# Point mutations in a minibinder designed against a DUF3782 protein

The starting design was a 68-residue helical minibinder modelled against a DUF3782 domain-containing protein from Pseudomonadota. All structures and effects on binding described here came from computational prediction, and none was measured.

Target sequence: MTTATEISWDDLKAMILGLAEQSKETDRRMQETDRRIRALERQLGRLGNRLGQFVQDMVEPAVVRLFQEQGIPVHRVMPNVRARDDAGQTVMEIDLLVINGDHAIAVECKSRLTTDDVDEHLERLACFKAAFPEFADKLLHGAVAAMGAPDEVVRYAEKQGLYVLVQADDDVVVCNQPGFTPRTW

Starting binder: SELTRSERFAIFAFETLRERKDIAEDFLRRNPDLSEEDRDRARSLFEDFRDDMSELFGPEAVEDFLSQ

The predicted pose of the binder on its target:
């Protein structure tokens, strides 16, 4: 037996356990940081929700008027409509749902409209009738409403078959070109 | 004299911007032990909203407001 073989198995085990302990402590600190940042996100999200509700409240009367002017009778406007699964978890929320006997129009309200917002709303419309089976018999149309939108985003949303409503001066106006026909989902 | 719809939105949006700035600064002050990466992550939550505001109202208006 040589001195090289006198490194004990217990010493090696202690070194391995120490490295594992350091790794677990690093994981704990990362998890705690994630929790603190998620709490910040929730706090900021509550402020974002207030701003979003303010935009929606400004848009709602204009949505009613503008769709009536487009020849779509408005029988009901339901804000913040939620679909829940069997476990009670919200699976979809519609900012404004406009209803008449034959049609439903799902309206998404934003401060500034982006192409990502349009894509998200298109996905929402594709899933709408599964989330709201009580409205599955309606002719479903979609709309986006915003306080600001770049022209290219407005044209993109229109190309996807959405009504586009944007704040102009002291009013909300339909930005769709003459001859626009909404997509039915 | 009477505020337009656009002016009312702007006021509420800028009040929201100030509140978000205050919350972000308070978070960073209360968590001085964060790595620079984690501090940048927290800052980006505010900076994303500030950038959205800059696109709506112009970057100079936003910077002027935040400098007060």
């Amino acid at each position: 037996m040589t001195t090289a073989t006198e490194i004990s198995w217990d010493d090696l085990k202690a070194m391995i356990l120490g490295l594992a302990e350091q790794s677990k402590e690093t994981d704990r600190r990362m998890q705690e940081t994630d929790r603190r940042i998620r709490a910040l996100e929730r706090q900021l999200g509550r402020l974002g929700n207030r701003l979003g509700q303010f935009v929606q409240d400004m848009v709602e009367p204009a949505v009613v008027r503008l769709f009536q002017e487009q020849g779509i009778p408005v029988h009901r406007v339901m804000p913040n409509v939620r679909a829940r699964d069997d476990a009670g978890q919200t699976v979809m929320e519609i900012d404004l749902l406009v209803i008449n006997g034959d049609h439903a129009i799902a309206v998404e309200c934003k401060s500034r409209l982006t192409t990502d917002d349009v894509d998200e709303h298109l996905e929402r419309l594709a899933c709408f009738k599964a989330a709201f089976p009580e409205f599955a018999d309606k002719l479903l149309h979609g709309a986006v409403a915003a306080m600001g939108a770049p022209d290219e985003v407005v044209r993109y949303a229109e190309k996807q078959g959405l009504y586009v409503l944007v704040q102009a001066d002291d009013d909300v106006v339909v930005c769709n070109q003459p001859g626009f026909t909404p997509r039915t989902w | 004299s009477e505020l337009t719809r656009s002016e009312r939105f702007a006021i509420f949006a800028f009040e929201t911007l100030r509140e978000r700035k205050d919350i972000a600064e308070d978070f960073l002050r209360r968590n001085p032990d964060l790595s620079e990466e984690d501090r940048d992550r927290a800052r980006s939550l505010f900076e994303d909203f500030r950038d959205d505001m800059s696109e709506l109202f112009g970057p100079e208006a936003v910077e002027d407001f935040l400098s007060q």

Binder helix 1 lay along a helical stretch of the target. At one end, binder Arg5 and Ser6 made polar contacts with the target segment from Gln167 to Asp171. Binder Phe9, Phe12, Ile23 and Phe27 followed a largely nonpolar strip running from target Met58 back to Ile37, while binder Glu19 formed a salt bridge with target Arg50. Helix 2 placed Leu45 and Phe49 on the same strip, and its Arg41 and Glu55 paired with target Asp34 and Arg112, respectively.

Each variant carried one binder mutation and was compared with the parent, meaning the best design up to that point.

## Variant 1: Ala24→Met

Ala24, in binder helix 1, had no persistent contact with the target. Replacing it with methionine was predicted to improve binding, and the variant became the parent. Met24 did not engage the target either, so the contacts left the gain unexplained. An indirect effect on the binder's own packing was possible.

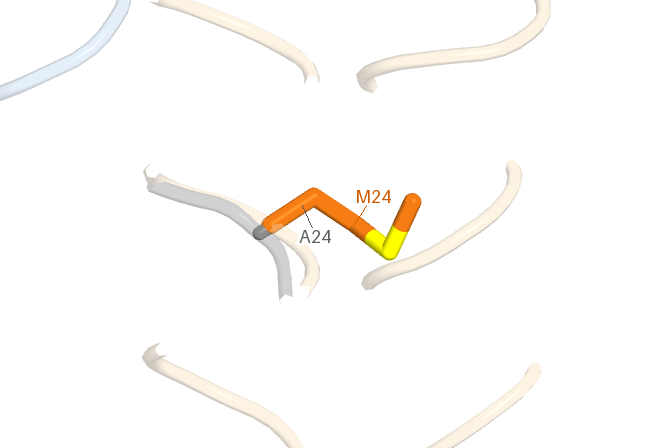
Ala24→Met, with no target residue near enough to draw; in the close-ups, old side chains are gray, new ones orange and target residues blue. Each close-up shows one of several predicted models, with close polar atoms joined by dashes; a bond that most other predictions lack is treated as absent in the text.

## Variant 2: Ile23→Arg

The neighbouring Ile23 rested against target Gln43, Leu44 and Leu47. Arginine here was predicted to impair binding severely, and the parent was retained. The variant could not be placed reliably on the target, so its contacts were unknown. A charged group beside leucines may have been unfavorable in this parent, but without a dependable structure that remained conjecture.

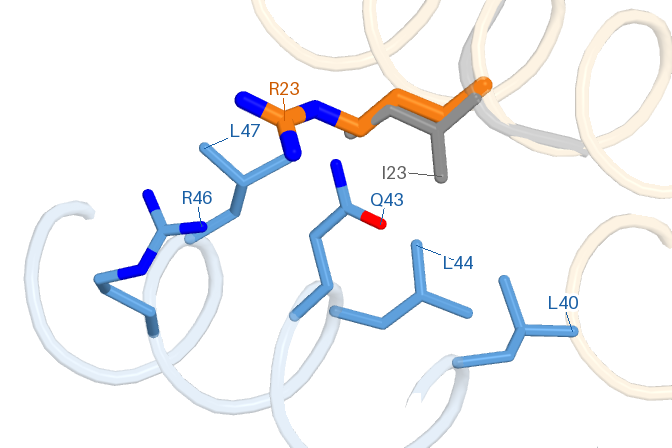
Ile23→Arg laid onto the parent's pose, with target Leu40, Gln43, Leu44, Arg46 and Leu47.

## Variant 3: Phe27→Leu

One turn further along helix 1, Phe27 covered target Arg36, Ile37 and Leu40. The change to leucine caused a large predicted impairment of binding and was discarded. No trustworthy arrangement of the complex emerged. Since leucine is also hydrophobic, the size or flat shape of the ring probably mattered.

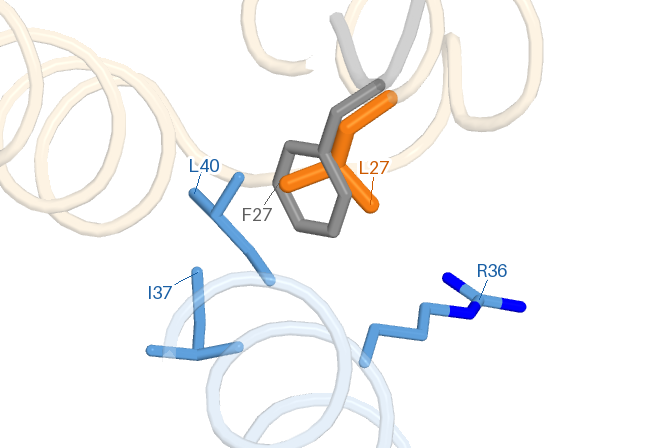
Phe27→Leu beside target Arg36, Ile37 and Leu40.

## Variant 4: Thr16→Ile

Thr16, midway along helix 1, only grazed target Leu47. Isoleucine was predicted to improve binding and joined Met24 in the parent. The new side chain packed properly against that leucine. Isoleucine keeps the branched shape of threonine but trades the hydroxyl for a larger hydrocarbon group, which likely suited the nonpolar surface better.

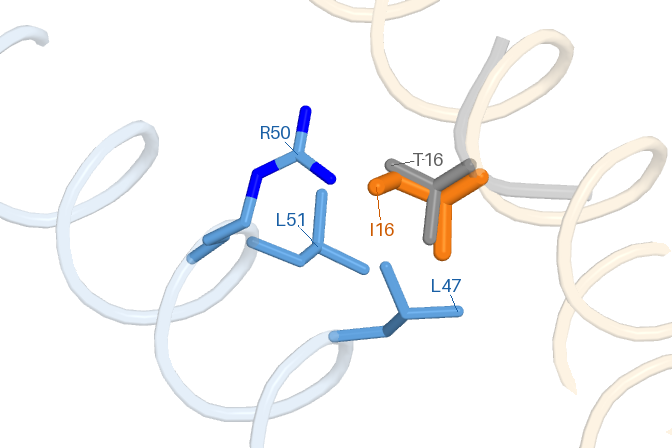
Thr16→Ile with target Leu47, Arg50 and Leu51.

## Variant 5: Ser6→Ala

Near the start of helix 1, Ser6 hydrogen-bonded to target Gln167 and to the backbone of target Asp169. Predicted binding was essentially unchanged with alanine, and the parent kept its serine. Ala6 merely brushed target Gln167, Asp169 and Asp170, and the distant salt bridge from binder Arg41 to target Asp34 also disappeared. The serine's hydrogen bonds apparently added little, perhaps because water can satisfy the same groups at the interface edge.

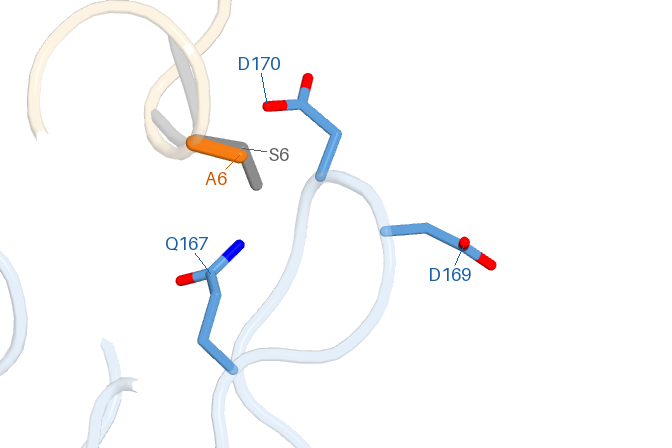
Ser6→Ala with target Gln167, Asp169 and Asp170.

## Variant 6: Glu19→Met

Glu19 of helix 1 lay against target Leu47 and formed a salt bridge with target Arg50. Methionine was predicted to impair binding greatly and was not adopted. The position of this variant on the target was too uncertain to interpret. Methionine could in principle preserve nonpolar packing but cannot pair with arginine, making the lost charge a plausible cause.

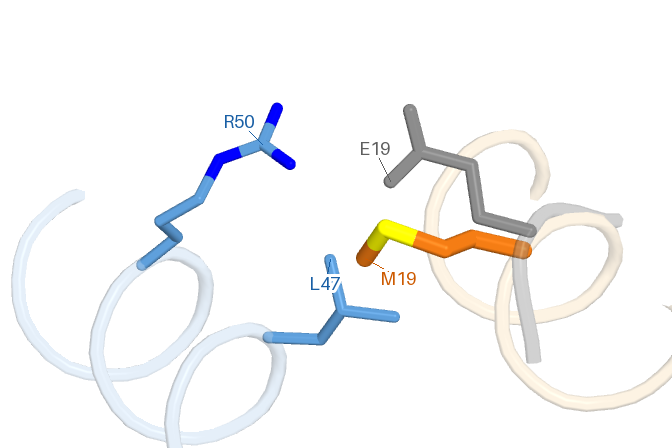
Glu19→Met superimposed on the parent's pose, with target Leu47 and Arg50.

## Variant 7: Ala13→Leu

Ala13, also in helix 1, made only glancing contact with target Leu51. With leucine in its place, predicted binding was sharply impaired, and the parent stood.

Leu13 did pack against target Leu51, and binder Phe9 gained contact with target Phe54. However, binder Arg5 left target Gln167, binder Phe9 left target Ser111, and binder Arg20 lost its hydrogen bond to the backbone of target Leu44. Changes spread so widely suggested that the larger side chain had nudged the helix out of place.

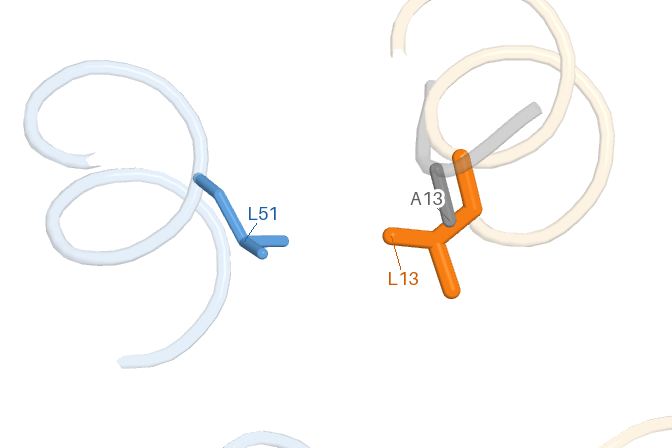
Ala13→Leu next to target Leu51.

## Variant 8: Arg20→Val

Arg20 of helix 1 packed against target Leu44 and hydrogen-bonded to its backbone. Valine had no appreciable predicted effect on binding and was not carried forward. Val20 touched target Leu44 and Leu47 but could not make the hydrogen bond, and binder Ser6 lost its own to target Gln167. The added nonpolar contact may have roughly offset these losses.

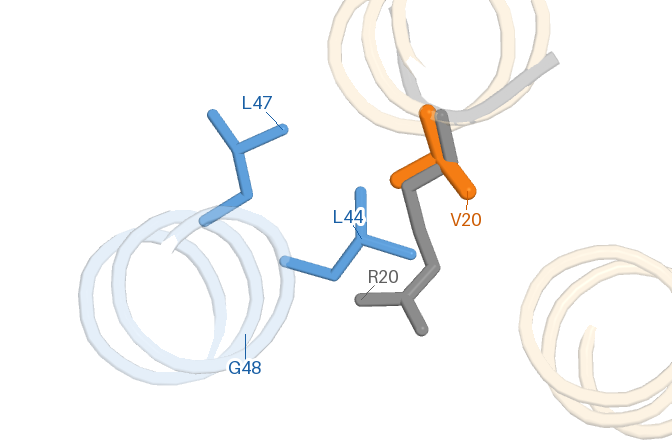
Arg20→Val with target Leu44, Leu47 and Gly48.

## Variant 9: Phe27→Leu

Phe27, whose ring lay over target Arg36, Ile37 and Leu40, was changed to leucine again, this time in the parent containing Ile16. The mutation was once more predicted to impair binding severely and was rejected. As before, the binder found no well-defined position. The same result in a second background strengthened the inference that this patch needed more than a medium-sized aliphatic side chain.

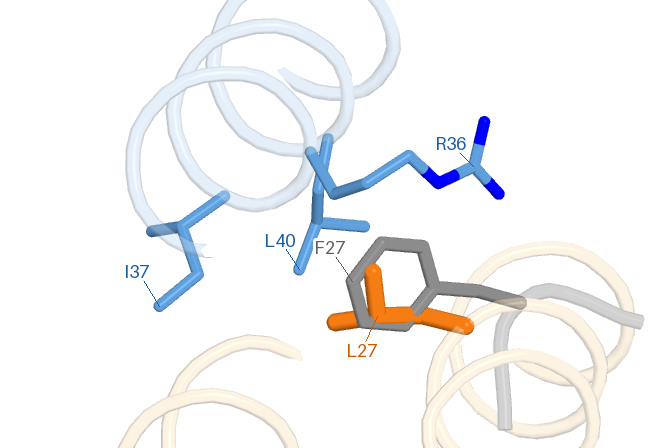
Phe27→Leu in the Ile16 background, with target Arg36, Ile37 and Leu40.

## Variant 10: Phe12→Ser

In the parent, Phe12 of helix 1 sat against target Arg50, Leu51 and Phe54. Serine was predicted to impair binding, so phenylalanine stayed.

Ser12 reached only target Phe54. Binder Phe9 gained target Leu51 but lost Ser111, binder Leu56 gained target Met147, and binder Arg5 lost its contacts with target Gln167 and the Asp170 backbone. The small polar side chain probably left uncovered a surface that the ring had buried, and the rearrangement did not compensate.

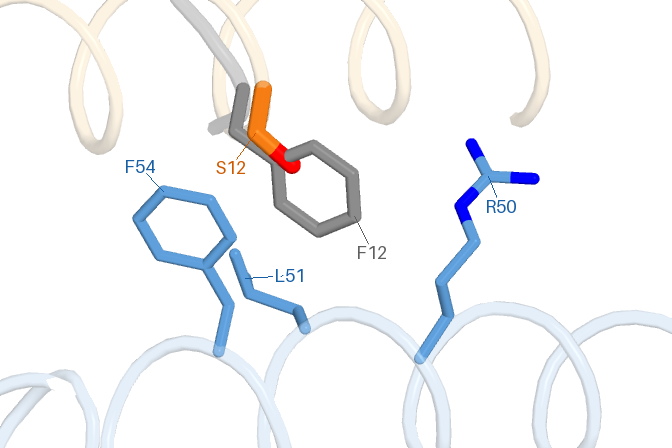
Phe12→Ser with target Arg50, Leu51 and Phe54.

## Variant 11: Arg5→Tyr

Arg5, at the beginning of helix 1, contacted target Met58 and Gln167 and hydrogen-bonded to the backbone of target Asp170. Tyrosine left predicted binding about where it had been, and the parent was unchanged. Tyr5 packed against target Met58, Asp170 and Val172 and hydrogen-bonded to the Met58 backbone instead. One set of interactions seemed to have replaced another of similar value, implying that a positive charge was not essential here.

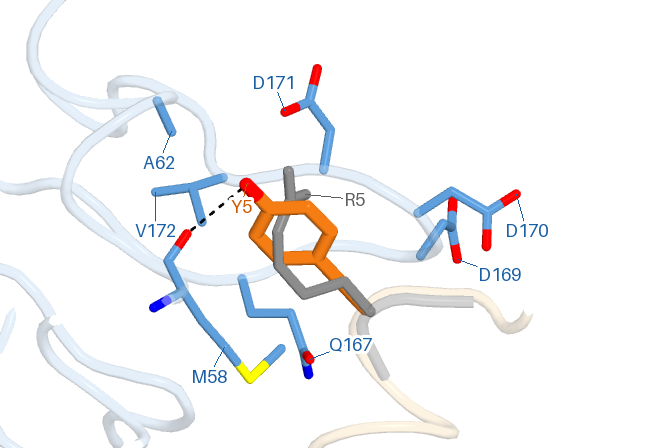
Arg5→Tyr with target Met58, Ala62, Gln167 and Asp169 to Val172.

## Variant 12: Phe9→Tyr

Phe9 of helix 1 was nestled among target Val55, Met58, Ser111 and Met147. Adding a hydroxyl to make tyrosine was predicted to impair binding, and the mutation was dropped.

Tyr9 hydrogen-bonded to target Ser111 and packed against target Leu51, Phe54, Val55, Met58 and Met147, while binder Arg5 lost contact with target Gln167. The richer local contacts did not account for the result. Burying a hydroxyl in a mostly nonpolar pocket may have cost more than the hydrogen bond returned.

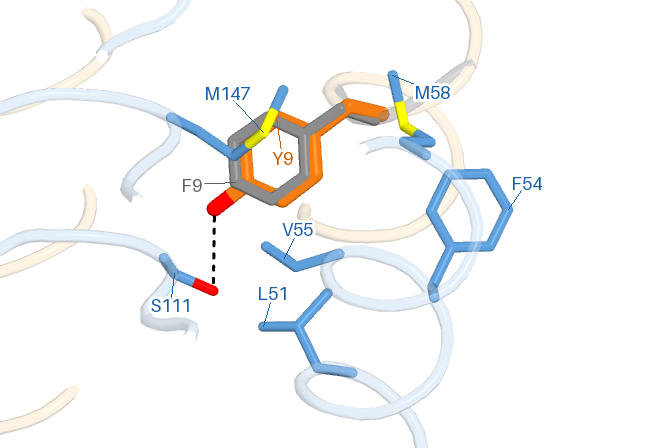
Phe9→Tyr among target Leu51, Phe54, Val55, Met58, Ser111 and Met147.

## Variant 13: Leu56→Tyr

In binder helix 2, Leu56 leaned on target loop residues Ser111, Arg112 and Gly148. Predicted binding was impaired by tyrosine, and leucine was retained.

Tyr56 instead packed against target Met147 and hydrogen-bonded to its backbone. Target Arg112 lost both a salt bridge with binder Asp52 and its packing with binder Glu55. Accommodating the ring may have drawn this end of helix 2 away from the arginine.

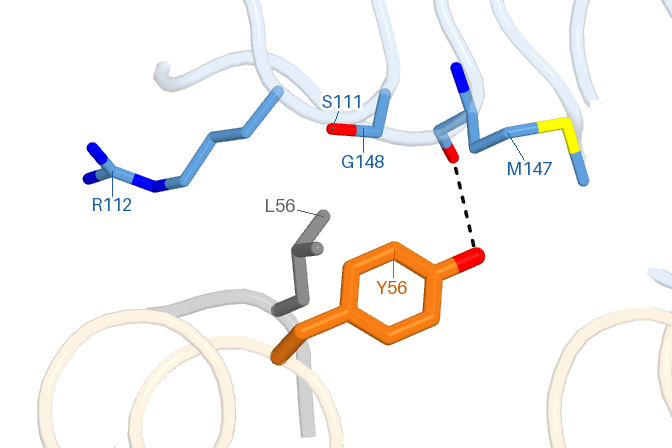
Leu56→Tyr with target Ser111, Arg112, Met147 and Gly148.

## Variant 14: Arg20→Met

Arg20, which lay against target Leu44 and hydrogen-bonded to its backbone, was next changed to methionine. This was predicted to improve binding, and Met20 entered the parent.

Met20 packed against target Leu44 and Leu47. Elsewhere, binder Phe9 exchanged target Ser111 for Leu51, binder Ile23 lost target Leu47, and binder Asp33 lost its salt bridge with target Arg36. Valine had touched the same leucines without benefit, so hydrophobicity alone was an insufficient explanation. The longer, more flexible methionine may have fitted them more closely.

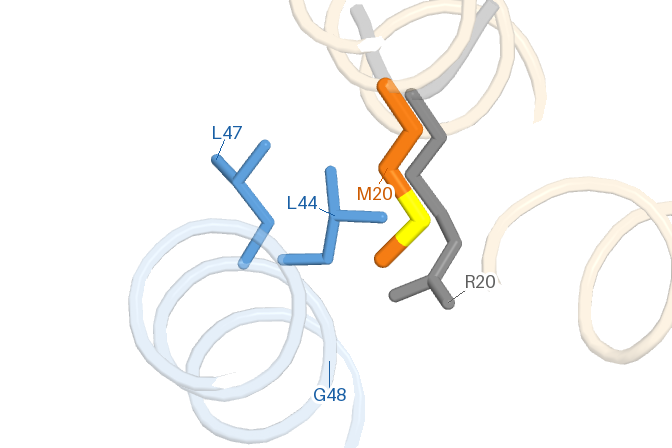
Arg20→Met with target Leu44, Leu47 and Gly48.

## Variant 15: Ile23→Arg

Ile23 was changed to arginine in a parent that now carried Ile16 and Met20, and in which it touched target Gln43 and Leu44. This time the mutation was predicted to be roughly neutral for binding, and it was not kept.

Arg23 packed against target Leu44. Binder Arg5 gained a backbone hydrogen bond to target Asp170, and binder Phe9 regained target Ser111. The contrast with variant 2 suggested a dependence on context. Binder Ile16 and Met20 now covered target Leu47, and removing Arg20 had eliminated a nearby positive charge, but these possible contributions were not separated.

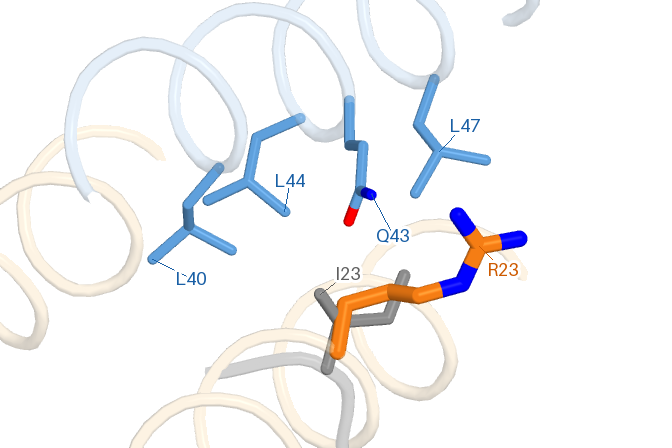
Ile23→Arg in the Met20 background, with target Leu40, Gln43, Leu44 and Leu47.

## Variant 16: Asp52→Glu

Asp52 of helix 2 had no lasting target contact in this parent. Lengthening it to glutamate made no real difference to predicted binding, and the parent remained as it was. Glu52 just reached target Ser111. Preserving the charge while adding only marginal contact presumably changed little.

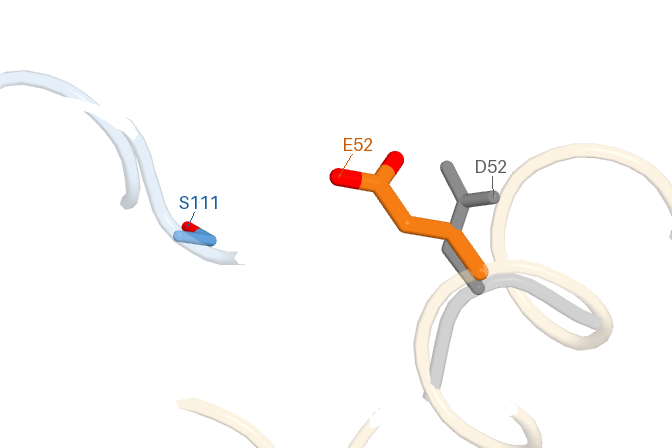
Asp52→Glu near target Ser111.

## Variant 17: Ile11→Gln

Ile11 lay in helix 1 without any consistent contact with the target. The glutamine variant was predicted to bind about as well as the parent and did not replace it. Gln11 likewise stayed clear of the target, although binder Arg5 gained a backbone hydrogen bond to target Asp170. The position probably tolerated a polar residue because it lay outside the interface.

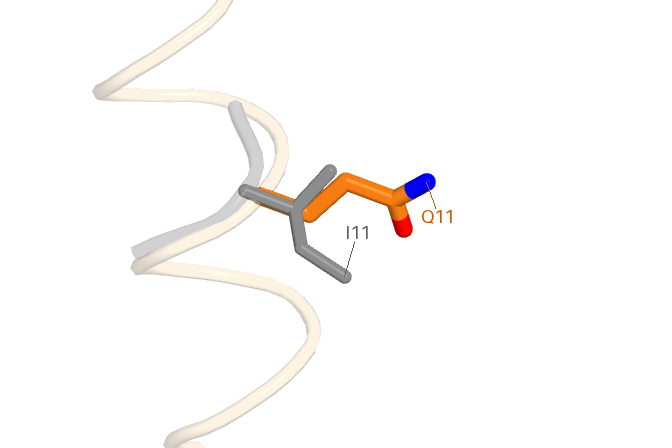
Ile11→Gln, with no target residue close enough to be drawn.

## The final design and what the predictions favored

The best design was variant 14, carrying Thr16→Ile/Arg20→Met/Ala24→Met. Together these mutations were predicted to improve binding greatly over the starting design, and the interface was modelled with confidence.

Final binder: SELTRSERFAIFAFEILREMKDIMEDFLRRNPDLSEEDRDRARSLFEDFRDDMSELFGPEAVEDFLSQ

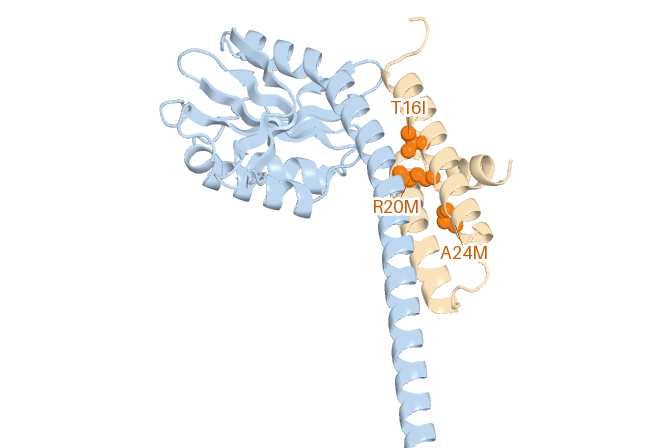
The final complex, with the target pale blue, the binder pale orange and side chains that differ from the start as orange spheres.

The predictions favored a helix presenting well-fitted hydrophobic side chains along the target's nonpolar strip. Binder Phe9 occupied the pocket formed by target Leu51, Val55, Met58 and Met147. Binder Phe12 covered target Arg50, Leu51 and Phe54, and binder Phe27 covered target Arg36, Ile37 and Leu40. Between these rings, isoleucine at binder position 16 and methionine at 20 were preferred around target Leu44 and Leu47. Met24 was also favored, for reasons the contacts did not reveal.

Among polar contacts, the strongest evidence supported an acidic residue at binder position 19, opposite target Arg50. Binder positions 5, 6, 11 and 52 tolerated the substitutions tried, whereas position 23 accepted arginine only in the later background. On helix 2, Leu56 was preferred beside target Ser111 and Arg112, and Leu45, Phe49 and Met53 lined the strip but were not tested.

The predictions argued against shrinking the rings at binder positions 12 and 27, removing the charge at 19, adding a hydroxyl at 9, or enlarging Ala13 or Leu56. New contacts were not enough in themselves: the favored interface mutations added nonpolar packing where there appeared to be room for it.